The target is HisA1 from Ruegeria sp., an isomerase of histidine biosynthesis. The site lies mainly on loops near its N-terminus and an adjacent helix, mixing acidic side chains, exposed backbone and small hydrophobic patches. The binder is a 119-residue nanobody, numbered sequentially rather than by an antibody scheme.

Target sequence: MMIYPTMELLDGRCVTLDKGNLDAPMIWHVDPVETAKGFAEAGAEWMHLTDFNALQGDSSNQDLVEELIRTAGLPIQLGGGIRSREQAEFWIEKGVGRVVIGTMAAYDPAAVAELAKYYPDQVVLAVDVWQGQVMTEGWRKSGAWTPEAFVKAFGNAPFAGILVTDIDSDMSDLDAQLGLISGLAEQAHSPVIASGVVRSKDDISRLKYLPNISGALVGRALFNKTITLEEAMETAQPNPEPVAEFL

Starting nanobody: EVQLVESGGGLVQPGGSLTLSCAASGFTFSSNYLAWYRQAPGKKRELVAGITSRGSTIYKDSVKGRFTISRDNAKNSVYLQMNSLRAEDTAVYYCATYSQDWKGTFDYWGQGTLVTVSS

Structure prediction before any mutation:
């Protein structure tokens, strides 16, 4: 199972949001470029990056995101405010590894399915869930989609991944969150990536025993130092099968 | 104690230029993110420009290409060079940074310096 060290930006700072609340971010006292380089130095194969200014139509982080793409030393999957083919193509041309698309996918599934076909292995579908409904507009609007119907609407579109976030219940009901993610993973035709469920390495151990989960985002737990990136990646490694000894 | 003191505000004609300065003390300046925010009457305080500890910069779209943020770690100062000023740039400009605690929002703000762009 792959670990995606996760960085979230607001006004050029590394942040964590509680249920998407932009008015009271938790700010981490770290440099974004040095932090991303640290992910590469620790041996991460990918990082996840969310631009919360771009989610609001604000391009203030654009130069910093471009700098991260050039200098971090690992491929980036980028989310936030990618609402058209032109915006997706802009970031792909800048050298981002993958674009993460949620709101546009909810409003125009056919256009996003077409984009995934045109850019194989470069489009990630975001599925943000609140109380059984797919959320859009940075978790501000409940859409018309159940998570199951939303994933099904894309058929066999060749997404690089399906990123599932359950934002319900203040993260207090981990078993329900894992049930949702596992259920979507069983029906999906693309790899599923779990988001918002890793608080410790025990959660990583639970996730790697679930069938069809290809990766997990780890954000807050890295920044509050509950787990190191090295520990997360080590815990996520497949267990070797036992070798029977008859002597 | 953390202090941020802005200066350089004033009255300027459209198309003119100003340089804002923020003198900082009471923290390790070279390791902190610093930003300029502004607030026009009846509007929310908004980001203008930010600069990371390593010198990476961000800008609000409406000022990009006209404003330049910079820092001088030897003088514990951050600057905002404002060129091609417009009436819409009229606001009180604030220098800001955050505390070292992991739950911080911007905890430290200067008193502000008024910039008026008027013919």
């Amino acid at each position: 199972m792959m670990i995606y060290p996760t960085m979230e930006l607001l006004d050029g700072r590394c942040v964590t949001l509680d249920k998407g609340n932009l008015d009271a971010p938790m700010i981490w006292h770290v440099d974004p470029v040095e932090t991303a380089k640290g992910f590469a130095e620790a041996g991460a194969e990918w990082m996840h990056l969310t631009d919360f200014n771009a989610l609001q139509g604000d391009s203030s982080n654009q130069d910093l995101v471009e700098e991260l793409i050039r200098t971090a030393g690992l491929p980036i999957q980028l989310g936030g405010g990618i609402r058209s083919r032109e915006q997706a193509e802009f970031w792909i041309e800048k050298g981002v590894g993958r674009v993460v698309i949620g709101t546009m996918a909810a409003y125009d599934p056919a256009a996003v399915a077409e984009l995934a076909k045109y850019y194989p292995d470069q489009v990630v579908l975001a599925v943000d869930v609140w109380q059984g409904q797919v959320m859009t507009e940075g978790w501000r609007k409940s859409g018309a989609w159940t998570p199951e119907a939303f994933v099904k609407a894309f058929g066999n579109a060749p997404f690089a991944g399906i990123l599932v976030t359950d934002i319900d219940s203040d993260m207090s009901d981990l078993d329900a969150q894992l049930g949702l993610i596992s259920g979507l993973a069983e029906q999906a035709h693309s790899p599923v990536i779990a988001s918002g469920v890793v608080r410790s390495k025990d959660d990583i151990s639970r996730l790697k025993y679930l069938p069809n989960i290809s990766g997990a985002l780890v954000g807050r737990a890295l920044f509050n130092k509950t787990i190191t990136l090295e520990e997360a990646m080590e815990t996520a490694q497949p267990n070797p099968e036992p070798v029977a000894e008859f002597l | 104690e953390v202090q941020l003191v802005e200066s350089g505000g004033g009255l300027v004609q459209p198309g003119g230029s100003l340089t804002l300065s923020c003198a900082a003390s009471g923290f390790t300046f070279s390791s902190n993110y610093l930003a300029w925010y502004r607030q026009a009457p009846g509007k929310k305080r908004e980001l203008v420009a930010g600069i990371t500890s390593r010198g990476s910069t961000i800008y609000k779209d409406s000022v990009k290409g006209r404003f330049t943020i910079s820092r001088d770690n030897a003088k514990n100062s951050v600057y905002l060079q404002m060129n091609s000023l417009r009436a819409e740039d009229t606001a009180v400009y604030y220098c800001a940074t955050y505390s070292q605690d992991w739950k911080g929002t911007f905890d430290y703000w200067g008193q502000g310096t008024l910039v008026t762009v008027s013919s």

Initially, the binder's Tyr33 and Tyr37 hydrogen-bond to target Asp11, CDR2 reaches target Asp31 and Glu67, and CDR3 lies along target residues 27–29. All structures and effects on binding described here are computed, not measured.

## Step 1: CDR1, CDR2 and framework

The first variant carries Phe29→Val + Arg54→Ser + Ile58→Val + Lys60→Met. In CDR2, Arg54 rests against target Asp31 and forms a salt bridge with target Glu34, while Ile58 covers target Asp11, Gly12, Ser60 and Leu64. Framework Lys60 grazes target Ser60, and Phe29 in CDR1 has no stable contact.

Predicted binding after these replacements is stronger, and the variant becomes the incumbent, the design on which further changes are made. Ser54 hydrogen-bonds to target Asp31 through both side chain and backbone, and Val58 keeps the old packing except at target Asp11. The new bonds may outweigh the lost salt bridge, but no replacement is tested alone.

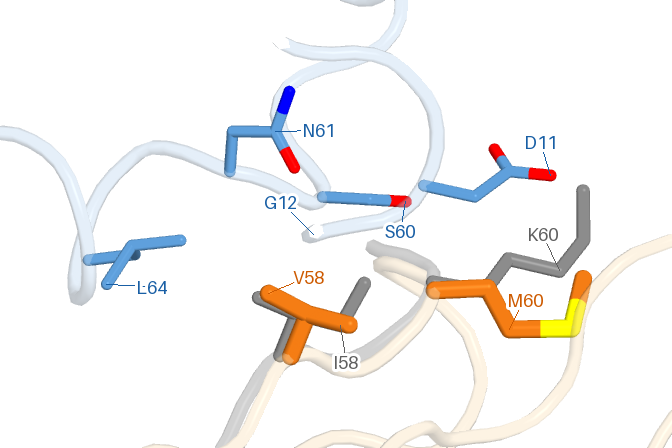
Ile58→Val + Lys60→Met (old side chains gray, new orange) beside target Asp11, Gly12, Ser60 and Leu64 (blue). Only one of the repeated predictions is pictured each time, with dashes for its possible hydrogen bonds; a bond that most other predictions lack is treated as absent in the text.

## Step 2: Positions 54 and 105

Ser54→Gly + Thr105→Leu removes two hydroxyls. Ser54 bonds to target Asp31, and Thr105 in CDR3 lies against target Ile27 and bonds to its backbone.

For predicted binding, the pair is highly detrimental. Gly54 keeps only the backbone bond, Leu105 merely brushes target Pro25 and Ile27, and the binder's Tyr33 leaves target Gly12. Either lost hydrogen bond could contribute.

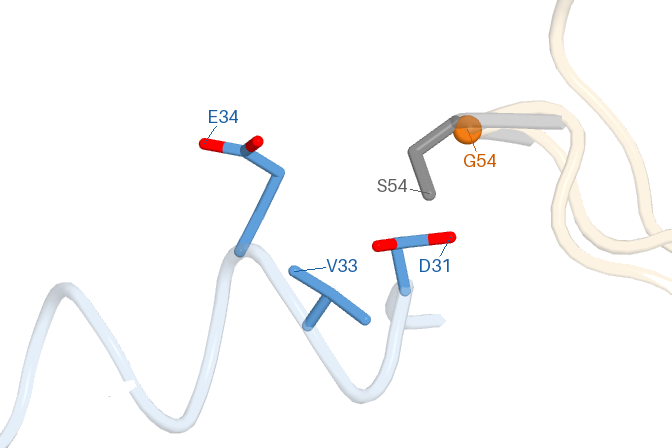
Ser54→Gly beside target Asp31, Val33 and Glu34.

## Step 3: Positions 54 and 101

Ser54→Gly + Asp101→Asn alters the same partner of target Asp31 and neutralizes a CDR3 residue with no stable contact.

Introducing the pair is predicted to lower binding sharply. No reliable binding orientation emerges, so contacts cannot explain the loss.

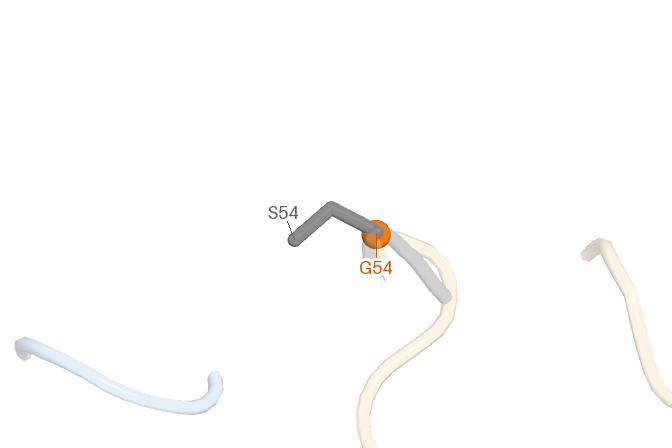
Ser54→Gly, with the incumbent superposed on the variant.

## Step 4: Positions 54 and 107

In Ser54→Gly + Asp107→Ile, the serine facing target Asp31 changes along with another CDR3 aspartate that lacks a steady partner.

With these in the binder, modelled affinity falls steeply. The nanobody's placement is too uncertain to interpret.

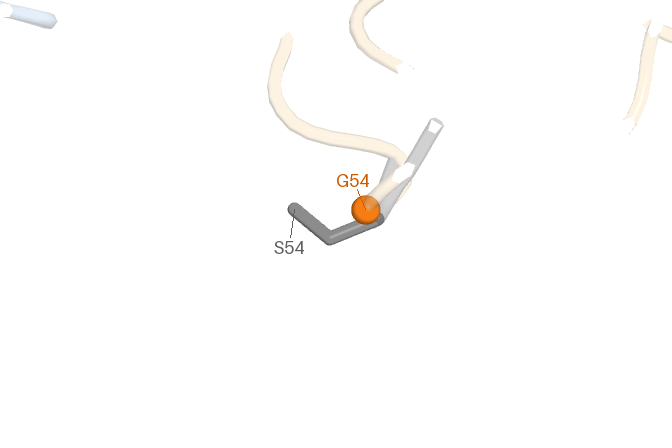
Ser54→Gly in an overlay of the incumbent and the Ile107 variant.

## Step 5: Positions 54 and 102

Ser54→Gly + Trp102→Tyr adds a smaller CDR3 ring to the change at target Asp31. Trp102 initially touches target Trp28 but has no lasting contact in the incumbent.

This form is predicted to perform far worse than the incumbent and has no dependable docked position. Gly54 is common to steps 2–5, suggesting that this background needs serine's hydroxyl or its less flexible backbone.

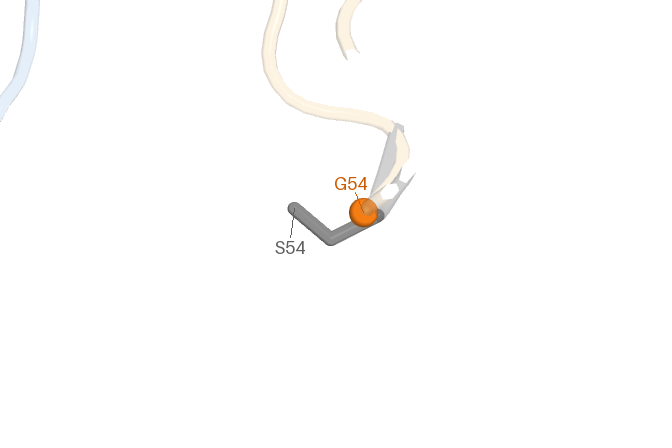
Ser54→Gly in an overlay of the incumbent and the Tyr102 variant.

## Step 6: Two lysines

The replacements are Lys64→Arg + Lys103→Glu. Framework Lys64 bonds to the backbone of target Ser59, while Lys103 in CDR3 has no regular partner.

Computed binding after the change is slightly stronger, making this the incumbent. Arg64 retains the bond and adds a salt bridge to target Asp63; Glu103 makes no stable contact here. The bridge or the altered charge could account for the small gain.

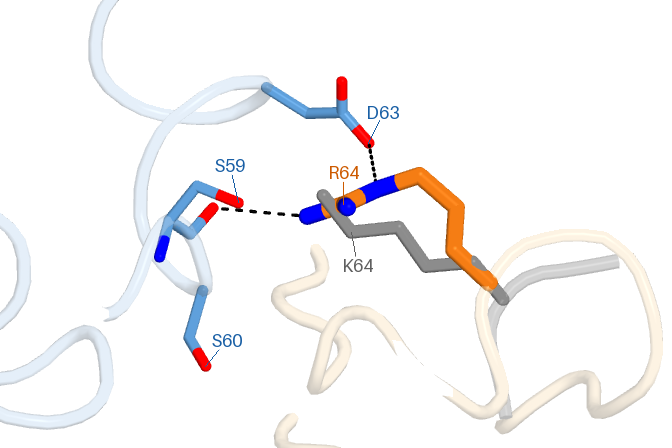
Lys64→Arg beside target Ser59, Ser60 and Asp63.

## Step 7: Larger side chains

Next comes Ser54→Lys + Ser56→Val + Val58→Leu + Asp101→Tyr + Gly104→Trp. The serines bond to target Asp31 and Glu67, respectively, and Val58 sits against target Gly12, Ser60 and Leu64. Gly104 skims target Met26, and Asp101 has no steady partner.

For predicted binding, the set is severely detrimental, and no trustworthy complex results. Lost hydroxyls and crowding are plausible causes that cannot be separated.

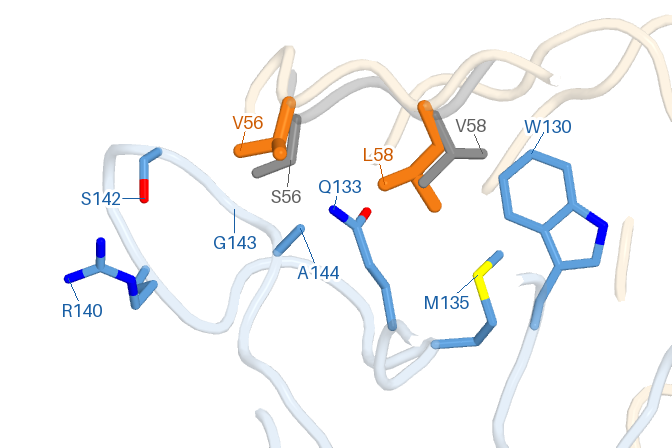
Val58→Leu + Ser56→Val, with the binders superposed, near target Trp130, Met135 and Arg140.

## Step 8: Polarity in CDR2 and CDR3

Consider Ser53→Ala + Val58→Asn + Gln100→Ile + Thr105→Val. Ser53 bonds to target Asp31, and Thr105 to the backbone of target Ile27. Val58 covers the patch around target Leu64, and Gln100 leans on target Trp28.

Introducing these is expected to lower binding greatly. The binding geometry is unresolved, but removing hydroxyls and placing an amide on a largely nonpolar patch could both be costly.

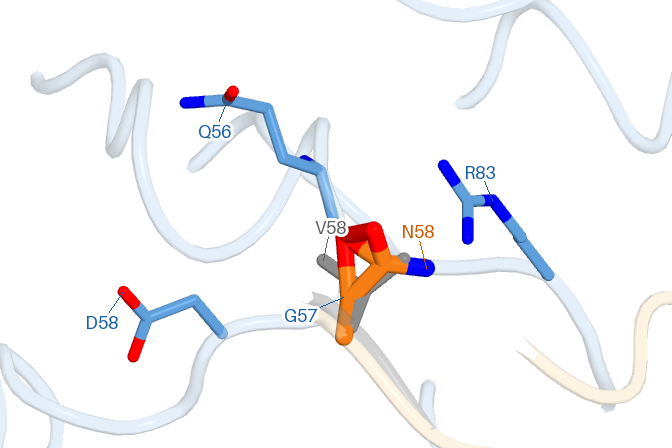
Val58→Asn, with the binders superposed, near target Gln56, Gly57, Asp58 and Arg83.

## Step 9: CDR2, framework and CDR3

This step combines Ser54→Gly + Arg64→Lys + Asp101→Glu + Trp102→Gly + Gly104→Lys. Ser54 engages target Asp31, and Arg64 target Ser59 and Asp63. Asp101 and Trp102 have no stable contacts, and Gly104 only skims target Met26.

With these in the binder, predicted affinity rises greatly, and the variant becomes the incumbent. The replaced residues explain little: Gly54 keeps only its backbone bond, Lys64 lacks the salt bridge, and the others touch lightly at most. Elsewhere, Ser53 loses its bond to target Asp31, but Tyr33 gains packing against target Asp11, Tyr98 meets target Trp28, and Gln100 bonds to the backbone of target His29.

The altered CDR3 may let its unchanged residues settle more closely. Evidently, any cost of Gly54 depends on context or can be outweighed.

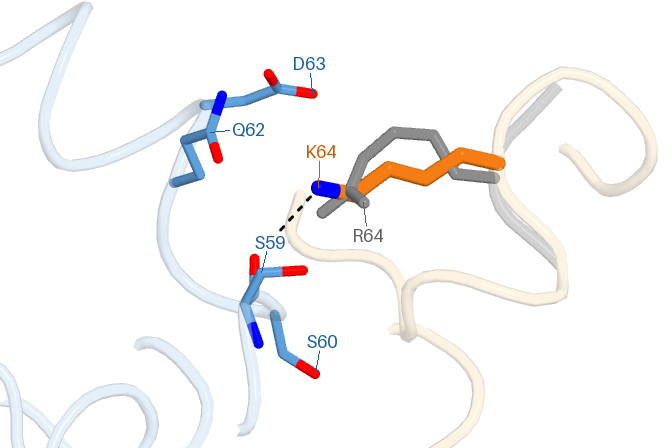
Arg64→Lys beside target Ser59, Ser60, Gln62 and Asp63.

## Step 10: Positions 53 and 107

Ser53→His + Asp107→Glu enlarges residues that now just graze target Asp31 and Ile27, respectively.

This form is predicted to perform worse than the incumbent. His53 lies against target Asp31 and bonds to it through the binder backbone, while Glu107 remains marginal. However, the binder's Asn32 trades its bond to target His29 for packing, and Val58 leaves target Ser60. Such losses may outweigh the gains.

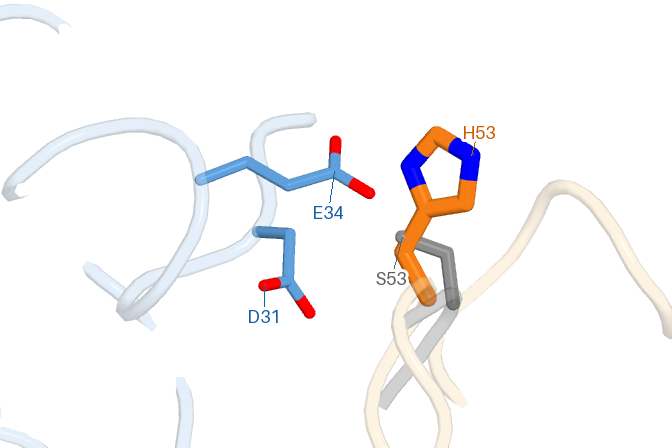
Ser53→His beside target Asp31 and Glu34.

## Step 11: Acidic residues of CDR3

The pair here is Glu103→Ser + Asp107→Glu. In the incumbent, Glu103 forms a salt bridge with target Arg220, bonds to target Asn224 and rests on target Trp28. Asp107 grazes target Ile27.

Modelled binding after the change is much weaker. The nanobody docks differently, with Ser103 meeting target Glu34, Lys37 and Glu41. Glu103 probably helps fix the incumbent's orientation, although Glu107, present in step 10 too, may share responsibility.

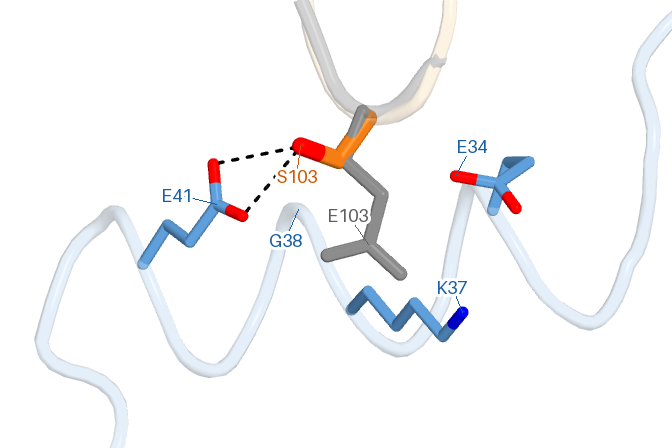
Glu103→Ser, with the binders superposed, near target Glu34, Lys37 and Glu41.

## Step 12: Positions 54, 58 and 105

Gly54→His + Val58→Ser + Thr105→Leu changes residues that meet target Asp31, the patch around target Leu64 and target Ile27, respectively.

For computed binding, the combination is strongly detrimental, leaving no credible arrangement of the complex. As in step 8, a polar residue at 58 accompanies loss of the Thr105 hydroxyl, so the cause may be shared.

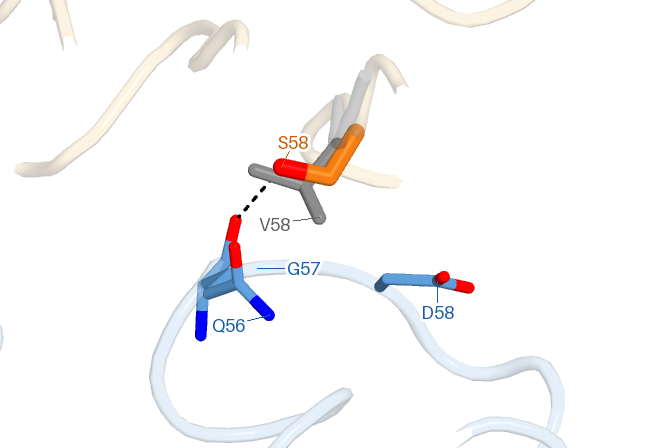
Val58→Ser, with the binders superposed, near target Gln56, Gly57 and Asp58.

## Step 13: Positions 29, 53 and 64

This variant carries Val29→Phe + Ser53→His + Lys64→Arg. Val29 has no stable contact, Ser53 brushes target Asp31, and Lys64 bonds to the backbone of target Ser59.

Introducing these is predicted to lower binding slightly. His53 contacts target residues 29–31 and bonds to the backbone of target Val30, and Arg64 regains the bridge to target Asp63. The binder's Tyr33 loses its packing against target Asp11, which may offset those additions.

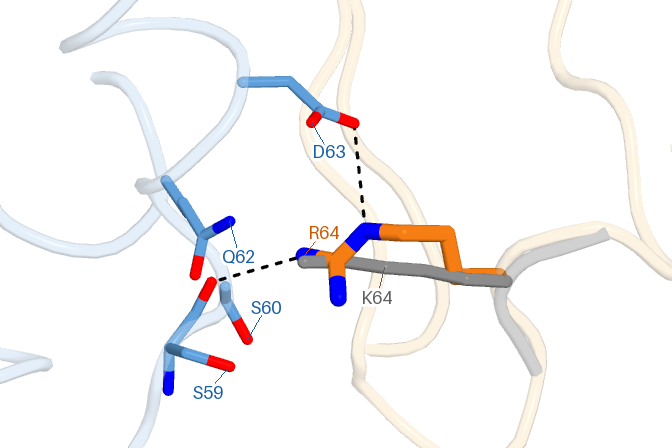
Lys64→Arg near target Ser59, Ser60, Gln62 and Asp63.

## Step 14: Positions 53, 64 and 99

Ser53→His + Lys64→Arg + Ser99→Thr again changes the neighbors of target Asp31 and Ser59, now with a CDR3 serine that has no steady partner.

With these in the binder, predicted affinity roughly holds, and the incumbent stays. His53 contacts target Val30 and Asp31, and Arg64 bridges to target Asp63, but the binder's Asn32 loses its bond to target His29. Gains and losses appear to cancel.

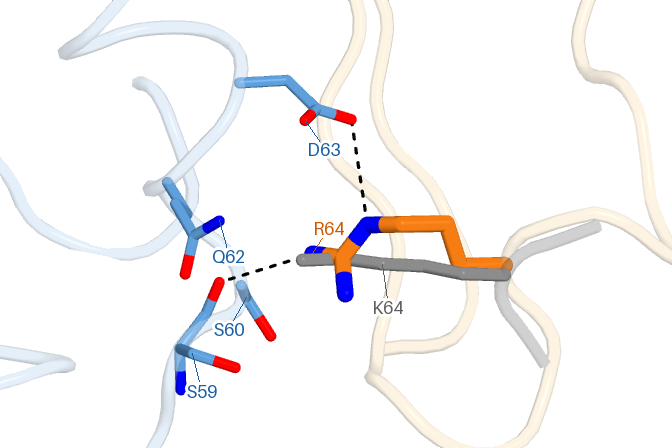
Lys64→Arg in the Thr99 variant, beside target Ser59 and Asp63.

## What the target wants

The best design is that of step 9, which builds on steps 1 and 6 and is predicted to bind far better than the start, with a confidently modelled interface.

Final nanobody: EVQLVESGGGLVQPGGSLTLSCAASGFTVSSNYLAWYRQAPGKKRELVAGITSGGSTVYMDSVKGRFTISRDNAKNSVYLQMNSLRAEDTAVYYCATYSQEGEKTFDYWGQGTLVTVSS

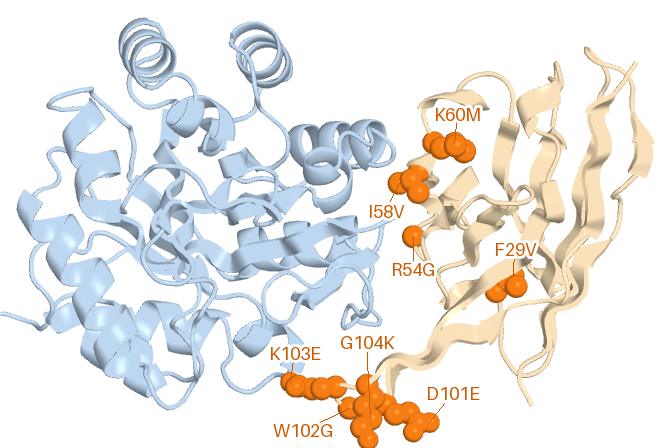
The final complex, with the target pale blue, the binder pale orange and side chains that differ from the start as orange spheres.

The predictions favor neutral hydrogen-bond donors facing the target's acids: Tyr33 and Tyr37 at target Asp11, Thr52 and the backbone of residue 54 at target Asp31, and Ser56 at target Glu67. A compact hydrophobic Val58 suits the patch around target Leu64. In CDR3, they favor aromatic Tyr98 and polar Gln100 and Thr105 along target residues 26–29, with acidic Glu103 reaching target Arg220 and Asn224.

They disfavor combinations that make binder position 58 polar, make 105 nonpolar, enlarge several CDR2 residues or remove the Glu103 carboxylate. His53 adds contacts without predicted benefit, and Gly54 is favored only alongside the other step 9 replacements. Because every replacement is tested in company, these preferences are safest applied together.